# Nanobody variants against an SCP2 domain-containing protein

The target is an SCP2 domain-containing protein from Alphaproteobacteria.

Target sequence: MKIDEIIEAAQARENDLKLLNHTVLFDLEEDGKILMDASGDDLKITLNPPNDEAETTLILSKENMEELITGELSPMVAFTMGKVKVLGSKGVALKLSGLLEN

Starting nanobody, numbered sequentially along the chain: EVQLVESGGGVVQPGGSLRLSCAASGSPISSLNMYWYRQAAGIERELIATILSSGSIDYVDSVKGRFTISRDNSENTMYLQMNSLRAEDTGLYYCAAEQILRFYTTWYWGQGTLVTVSS

In silico complex, binder last:
């Protein structure tokens, strides 16, 4: 998927993802950075933001993010197999993984 | 996709002037919120001037009265006129564009143009 299609798939899951109540940065390495702000009433997603500070950063490939959003990759498998590196709050990452499996 | 290319940086003495340009392609700049950022060595990138798609303009206090942001929609180019330059204005100057889309917002960044103010 292109990055904008991955973002649209994430927005289609807004009702689940907005329950995170935190902000997460997805660092897709060469493919860019996606800031997912679920701290308010709505899910706000920004591609390549001017400020990339977040409590929690997930470093992963674009392909792994696609598979997590579509449900083809289990979040627990991704963390266990080292497909996602977590910087910052592991509790926020765990909460996000639960929301993705809904 | 929007691409941004800065130009006009150089070496200038204190009190001098420079005009930076940011040429945009891929979208009319009249539909974008446009920004100038700068980054001095060892310091985080800072916003210095804004021109919104509406034409609304704003500056940070440190450059207000000395810098003027403008755009020419027919050339699809944004400008930063910098007057009364000081040593603390030395840094890498970036133009940025914010595009608000239905499902997300995306930012585009130029590679930067270097401004050096030295005696």
């Amino acid at each position: 998927m292109k990055i904008d299609e991955i973002i649209e798939a994430a927005q289609a899951r807004e009702n689940d993802l907005k329950l995170l109540n935190h902000t997460v940065l997805f660092d897709l390495e060469e493919d860019g950075k996606i800031l997912m702000d679920a701290s308010g009433d709505d899910l706000k997603i920004t591609l390549n933001p001017p400020n990339d500070e977040a409590e929690t950063t997930l470093i992963l490939s674009k392909e792994n993010m696609e598979e997590l959003i579509t449900g083809e990759l289990s979040p627990m498998v991704a963390f266990t197999m080292g497909k996602v590196k977590v910087l910052g709050s592991k509790g926020v990452a765990l909460k996000l993984s639960g929301l993705l499996e809904n | 996709e929007v691409q941004l290319v800065e130009s006009g940086g150089g070496v200038v003495q204190p009190g001098g002037s420079l005009r930076l340009s940011c040429a945009a392609s891929g979208s009319p700049i009249s539909s974008l919120n446009m920004y100038w950022y700068r980054q001095a060595a060892g310091i985080e990138r800072e916003l210095i001037a804004t021109i919104l798609s509406s034409g609304s303009i704003d500056y940070v206090d440190s450059v207000k009265g000395r810098f003027t942001i403008s755009r020419d929609n027919s050339e699809n180019t944004m400008y930063l006129q910098m007057n009364s330059l000081r040593a603390e204005d030395t840094g890498l100057y970036y133009c940025a564009a914010e595009q608000i889309l239905r499902f997300y917002t995306t930012w585009y960044w130029g590679q930067g143009t270097l401004v050096t103010v030295s005696s």

All structures and outcomes here are computed predictions, and none is an experimental measurement.

## Trial 1: T to A at position 106

Binder T106, in the CDR3 loop, rests against target L47. Predicted affinity after the mutation to alanine: improved.

A106 still touches L47, so the contacts do not explain the gain. Threonine's hydroxyl and extra bulk may simply be unhelpful beside this leucine. The variant becomes the parent.

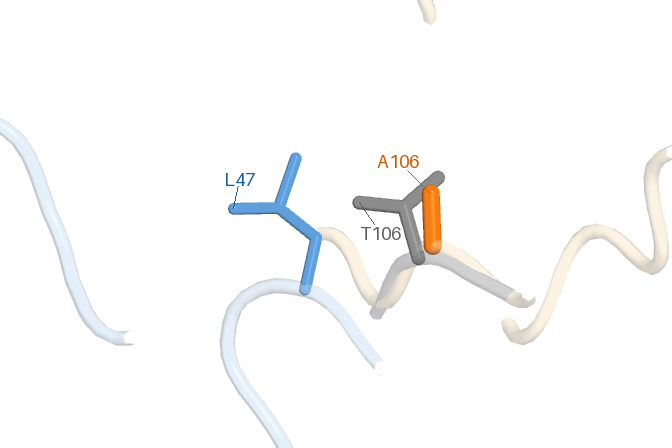
T to A at position 106 beside target L47, with the old side chain gray, the new one orange and the target residue blue. Throughout, dashed lines are the polar contacts of just the one model drawn; the text counts only contacts that most of the models share.

## Trial 2: A to T at position 106, W to N at position 107

Binder A106 touches target L47. Binder W107 hydrogen-bonds to L47, backbone to backbone, and lies against the target loop of N48, P49 and P50. With threonine and asparagine in their places, modelled binding drops sharply.

The variant has no reliable placement on the target. The starting design is placed with T106 present, which points to the loss of tryptophan's broad ring as the main cause. The parent stays.

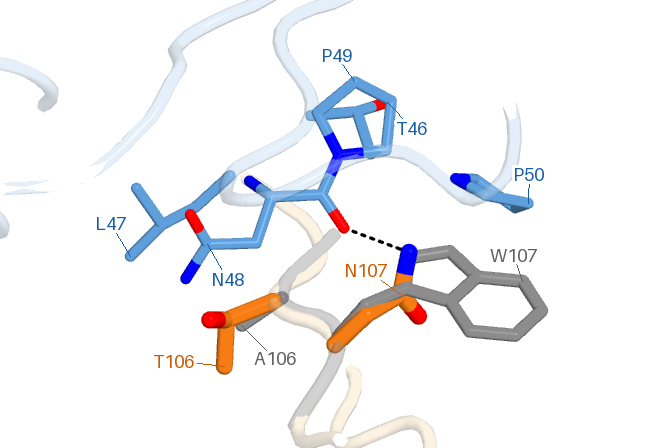
A to T at position 106 and W to N at position 107, with target residues T46 through P50.

## Trial 3: F to V at position 103

In the parent, binder F103 leans on Q11 in a target helix. With valine here, the nanobody is expected to bind about as strongly.

V103 keeps that contact and adds a backbone hydrogen bond to Q11. The aromatic ring appears dispensable, although a small aliphatic side chain brings no clear benefit. The parent keeps F103.

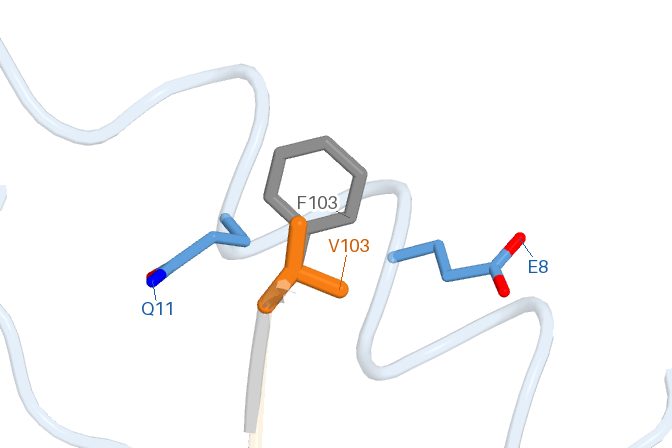
F to V at position 103, near target E8 and Q11.

## Trial 4: Y to W at position 104, W to L at position 107

Binder Y104 touches D4 and I7 on the target helix and I45 and L47 on the target strand. Binder W107 bonds to the L47 backbone and covers the loop that follows. Predicted affinity with tryptophan at 104 and leucine at 107: greatly reduced.

No dependable bound structure emerges. Leucine may be too small to cover the loop, but its effect cannot be separated from that of the larger ring at 104. Neither mutation is kept.

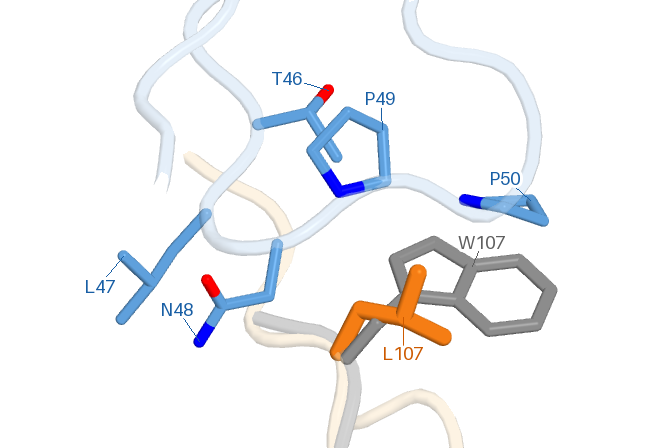
W to L at position 107, with the variant laid onto the parent's pose beside target T46 through P50.

## Trial 5: T to Y at position 105

Binder T105 pairs its backbone with those of target I45 and L47, as in a beta sheet, and touches target T46. The trial puts tyrosine here, and computed binding falls steeply.

Y105 keeps all of these contacts and also reaches target K44, so no missing contact explains the fall. One possibility is that threonine, which branches at its beta carbon, holds this stretch in a better shape for pairing. T105 stays.

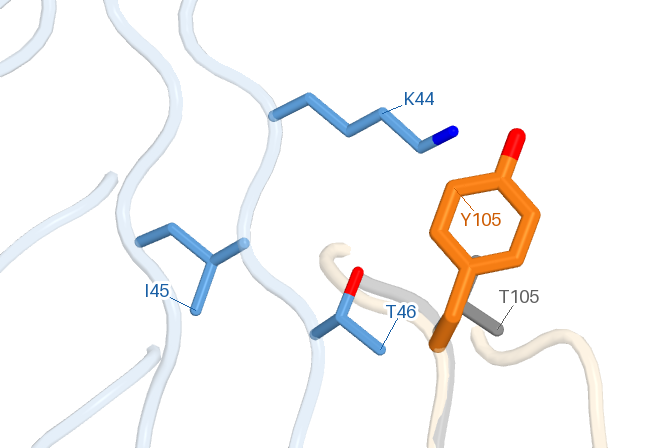
T to Y at position 105, alongside target K44, I45 and T46.

## Trial 6: W to M at position 107

Binder W107 spans target N48, P49 and P50 while its backbone bonds to L47. If it becomes methionine, the nanobody is predicted to bind far less strongly.

The complex is too uncertain to assign new contacts. Hydrophobic character alone seems insufficient: proline rings stack well on flat aromatic faces, which flexible methionine lacks. The parent is unchanged.

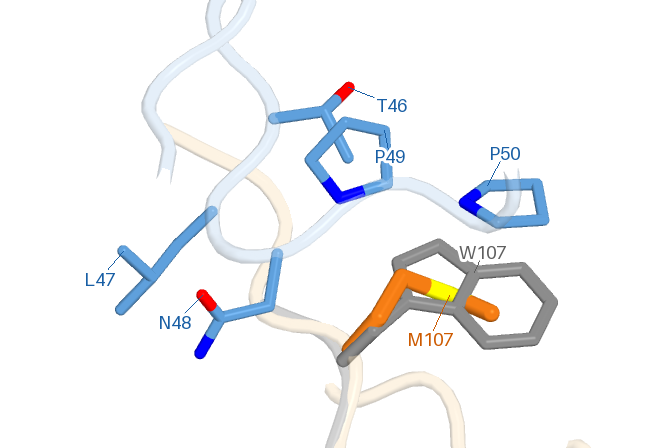
W to M at position 107, with target residues T46 through P50.

## Trial 7: A to W at position 106, W to Y at position 107

Binder A106 sits against target L47, and binder W107 meets the L47 backbone and the N48 to P50 loop. Modelled affinity with tryptophan at 106 and tyrosine at 107: much lower.

The prediction does not settle on a binding arrangement. W106 could crowd L47, Y107 could cover too little of the loop, or both. The pair is dropped.

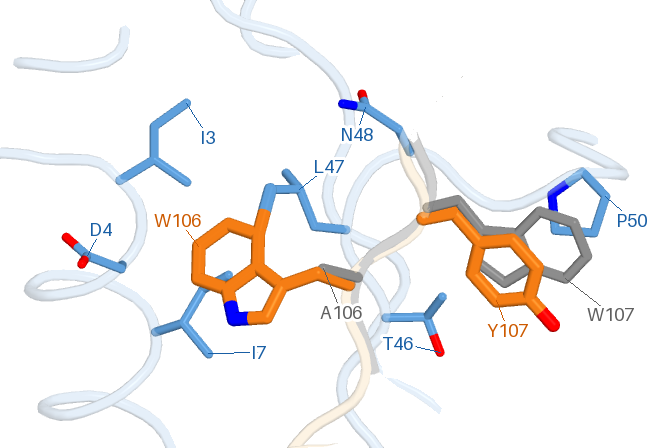
A to W at position 106 and W to Y at position 107, with target residues including I3, D4, I7, L47 and P50.

## Trial 8: W to N at position 107

Binder W107, which contacts target L47 through P50, changes to asparagine, this time with A106 left in place. Predicted binding drops heavily.

Again there is no trustworthy pose. This mutation is therefore enough by itself to produce the kind of loss seen in trial 2, probably because a short polar amide cannot replace a large ring against the prolines. W107 is retained.

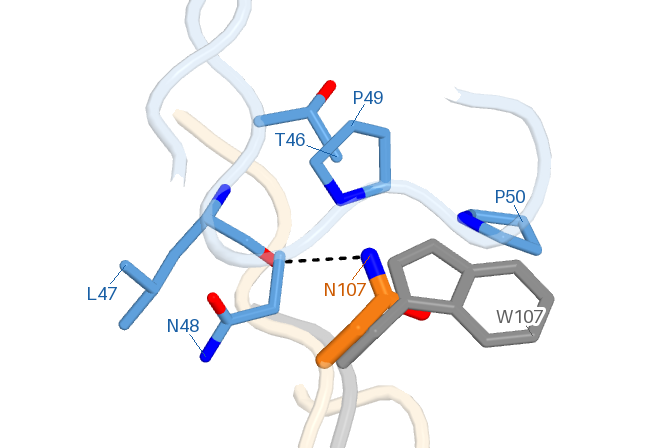
W to N at position 107, beside target T46, L47, N48, P49 and P50.

## Trial 9: T to H at position 105

Binder T105 lies beside target T46 and bonds to the backbones of I45 and L47. Given histidine instead, the nanobody is expected to bind much more weakly.

Its position on the target becomes uncertain. Like tyrosine, histidine carries a ring and lacks a beta branch, which fits a preference for compact, branched side chains here. The parent stands.

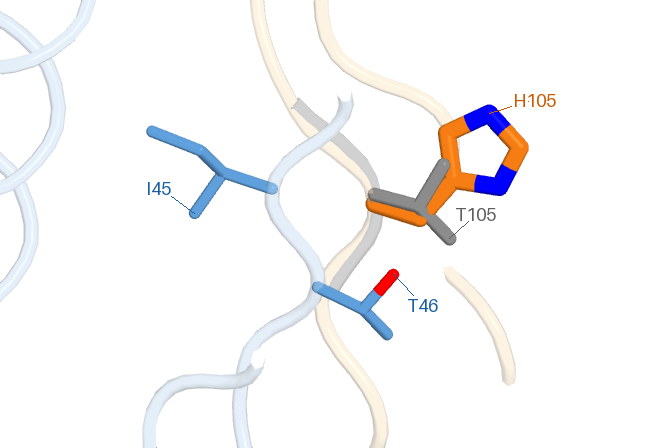
T to H at position 105, next to target I45 and T46.

## Trial 10: F to L at position 103

Binder F103 contacts Q11 on the target helix. Computed affinity after the mutation to leucine: improved.

L103 rests against target E8 and makes a backbone hydrogen bond to Q11. Valine gains that bond too without a clear benefit, so the bond alone is an unlikely explanation. Leucine, longer than valine and more pliable than phenylalanine, may fit the helix surface better than either. The new parent carries L103 and A106.

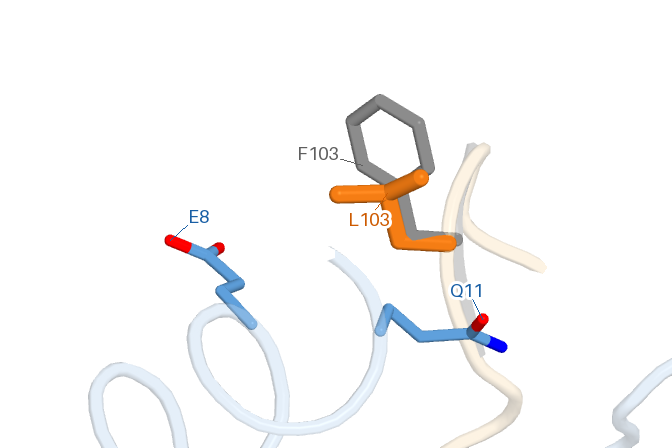
F to L at position 103, near target E8 and Q11.

## Trial 11: W to T at position 107

Binder W107 pairs with the backbone of target L47 and lies over N48, P49 and P50. Threonine is tried in its place, and binding falls sharply in the prediction.

No credible complex is obtained. Threonine generally suits strands, so the result suggests that this position needs side-chain coverage of the loop as well as backbone pairing. The mutation is discarded.

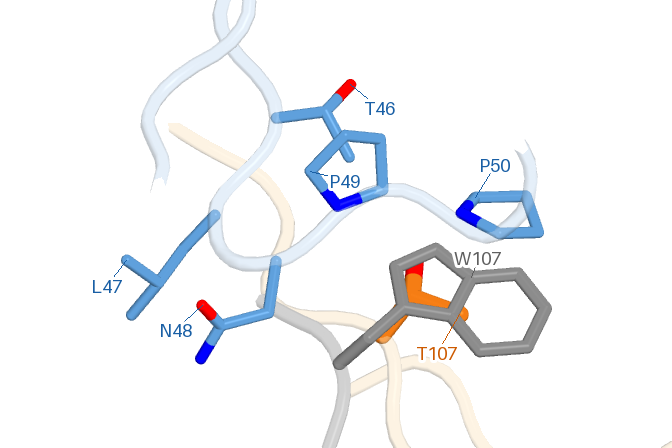
W to T at position 107, with target residues T46 through P50.

## Trial 12: Y to I at position 104

In this parent, binder Y104 touches target D4, I7 and I45. With isoleucine substituted, the nanobody is predicted to bind less strongly.

I104 contacts target I7, I45 and L47 but does not reach D4. Binder L103 also changes partners, giving up target E8 and the bond to Q11 for contact with A10 and backbone pairing with I45. The shorter side chain seems to suit the hydrophobic patch while altering how CDR3 sits against the helix. Y104 stays.

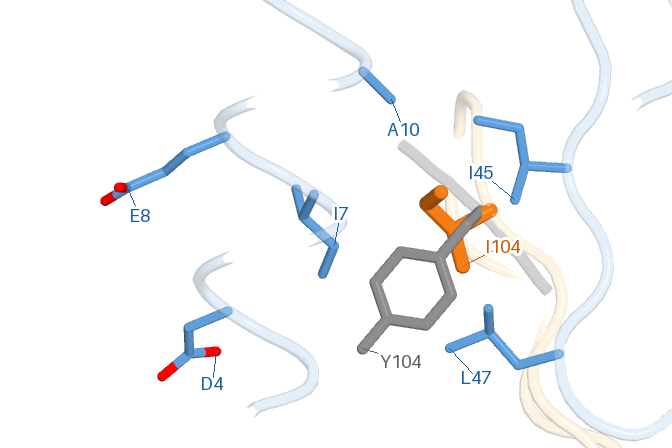
Y to I at position 104, among target D4, I7, E8, A10, I45 and L47.

## Trial 13: T to S at position 105

Binder T105 presses against target T46 between its backbone bonds to I45 and L47. Predicted affinity after the mutation to serine: greatly reduced.

S105 keeps the backbone bonds, but a hydrogen bond to T46 replaces the close packing. Serine is threonine without its methyl group, so that group probably matters, for nonpolar contact, for the strand preference that branching brings, or both. The parent keeps T105.

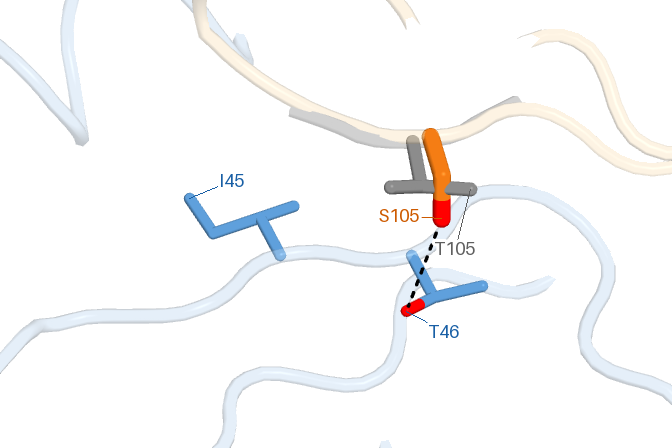
T to S at position 105, beside target I45 and T46.

## Trial 14: L to K at position 103, Y to P at position 104

Binder L103 meets target E8 and Q11, while binder Y104 touches target D4, I7 and I45. The trial substitutes lysine and proline, respectively, and modelled binding drops steeply.

The variant cannot be placed with confidence. Proline removes the aromatic ring and restricts the backbone just before the paired strand, while lysine replaces a nonpolar side chain with a charged one. Either could contribute, and neither is carried forward.

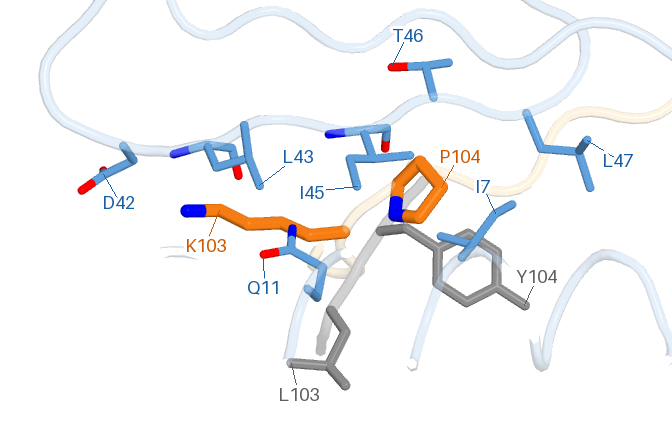
L to K at position 103 and Y to P at position 104, laid onto the parent's pose near target residues including I7, Q11, I45 and L47.

## Trial 15: R to P at position 102, T to I at position 105

Binder R102 has no persistent contact with the target. Binder T105 touches target T46 and pairs with I45 and L47. With proline at 102 and isoleucine at 105, the nanobody is expected to bind more strongly.

I105 makes the same contacts as threonine, and P102 finds no regular partner. Isoleucine keeps the beta branch and adds nonpolar surface, while proline may stiffen CDR3 in a useful shape. Neither is tested alone, so the gain belongs to the pair. Both join the parent.

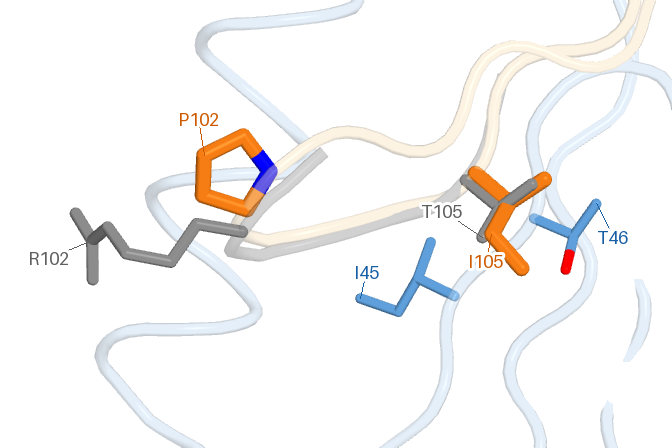
R to P at position 102 and T to I at position 105, with target I45 and T46.

## Trial 16: Y to W at position 104

Binder Y104 now touches target D4, I7, I45 and L47. Computed affinity after the mutation to tryptophan: reduced.

W104 reaches the same residues, but binder L103 loses contact with target E8. As with isoleucine, a change of size at 104 appears to disturb its neighbor, suggesting that tyrosine fits best among the residues tried. The parent stays.

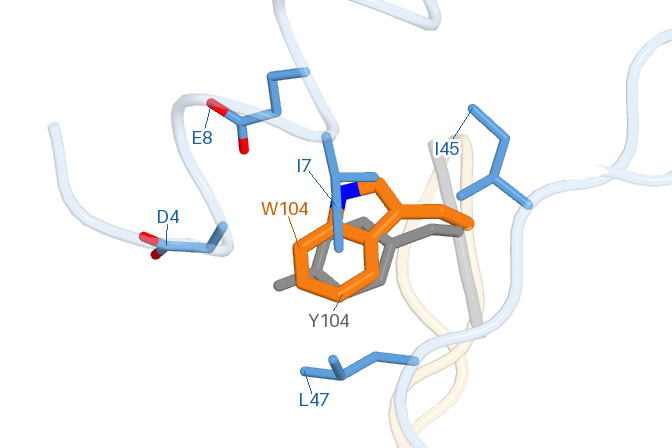
Y to W at position 104, among target D4, I7, E8, I45 and L47.

## The best design and what the target favors

The best design is the variant from trial 15. It differs from the start by P102, L103, I105 and A106, and ranks far above it, with a confidently predicted interface.

Final sequence: EVQLVESGGGVVQPGGSLRLSCAASGSPISSLNMYWYRQAAGIERELIATILSSGSIDYVDSVKGRFTISRDNSENTMYLQMNSLRAEDTGLYYCAAEQILPLYIAWYWGQGTLVTVSS

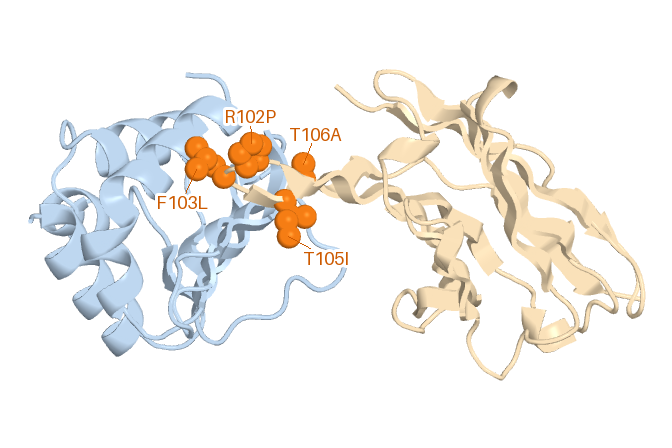
The final complex, with the target pale blue, the binder pale orange and the side chains that differ from the start as orange spheres.

The predictions favor a CDR3 that runs along the target's I45 to L47 strand, held by backbone hydrogen bonds from binder positions 105 and 107. At 105 they favor a beta-branched side chain: threonine, or isoleucine, which is tested only together with P102. Alanine is preferred to threonine at 106. Position 107 calls for tryptophan over the target's N48 to P50 loop. Binder framework residues Y37 and W109 also touch P50, and W109 hydrogen-bonds to the N48 backbone, though neither is varied.

On the helix side, the predictions favor leucine at binder position 103, against target E8, and tyrosine at 104, bridging target D4 and I7 to I45 and L47. They disfavor isoleucine or tryptophan at 104, serine, histidine or tyrosine at 105, and every tested variant that gives up W107.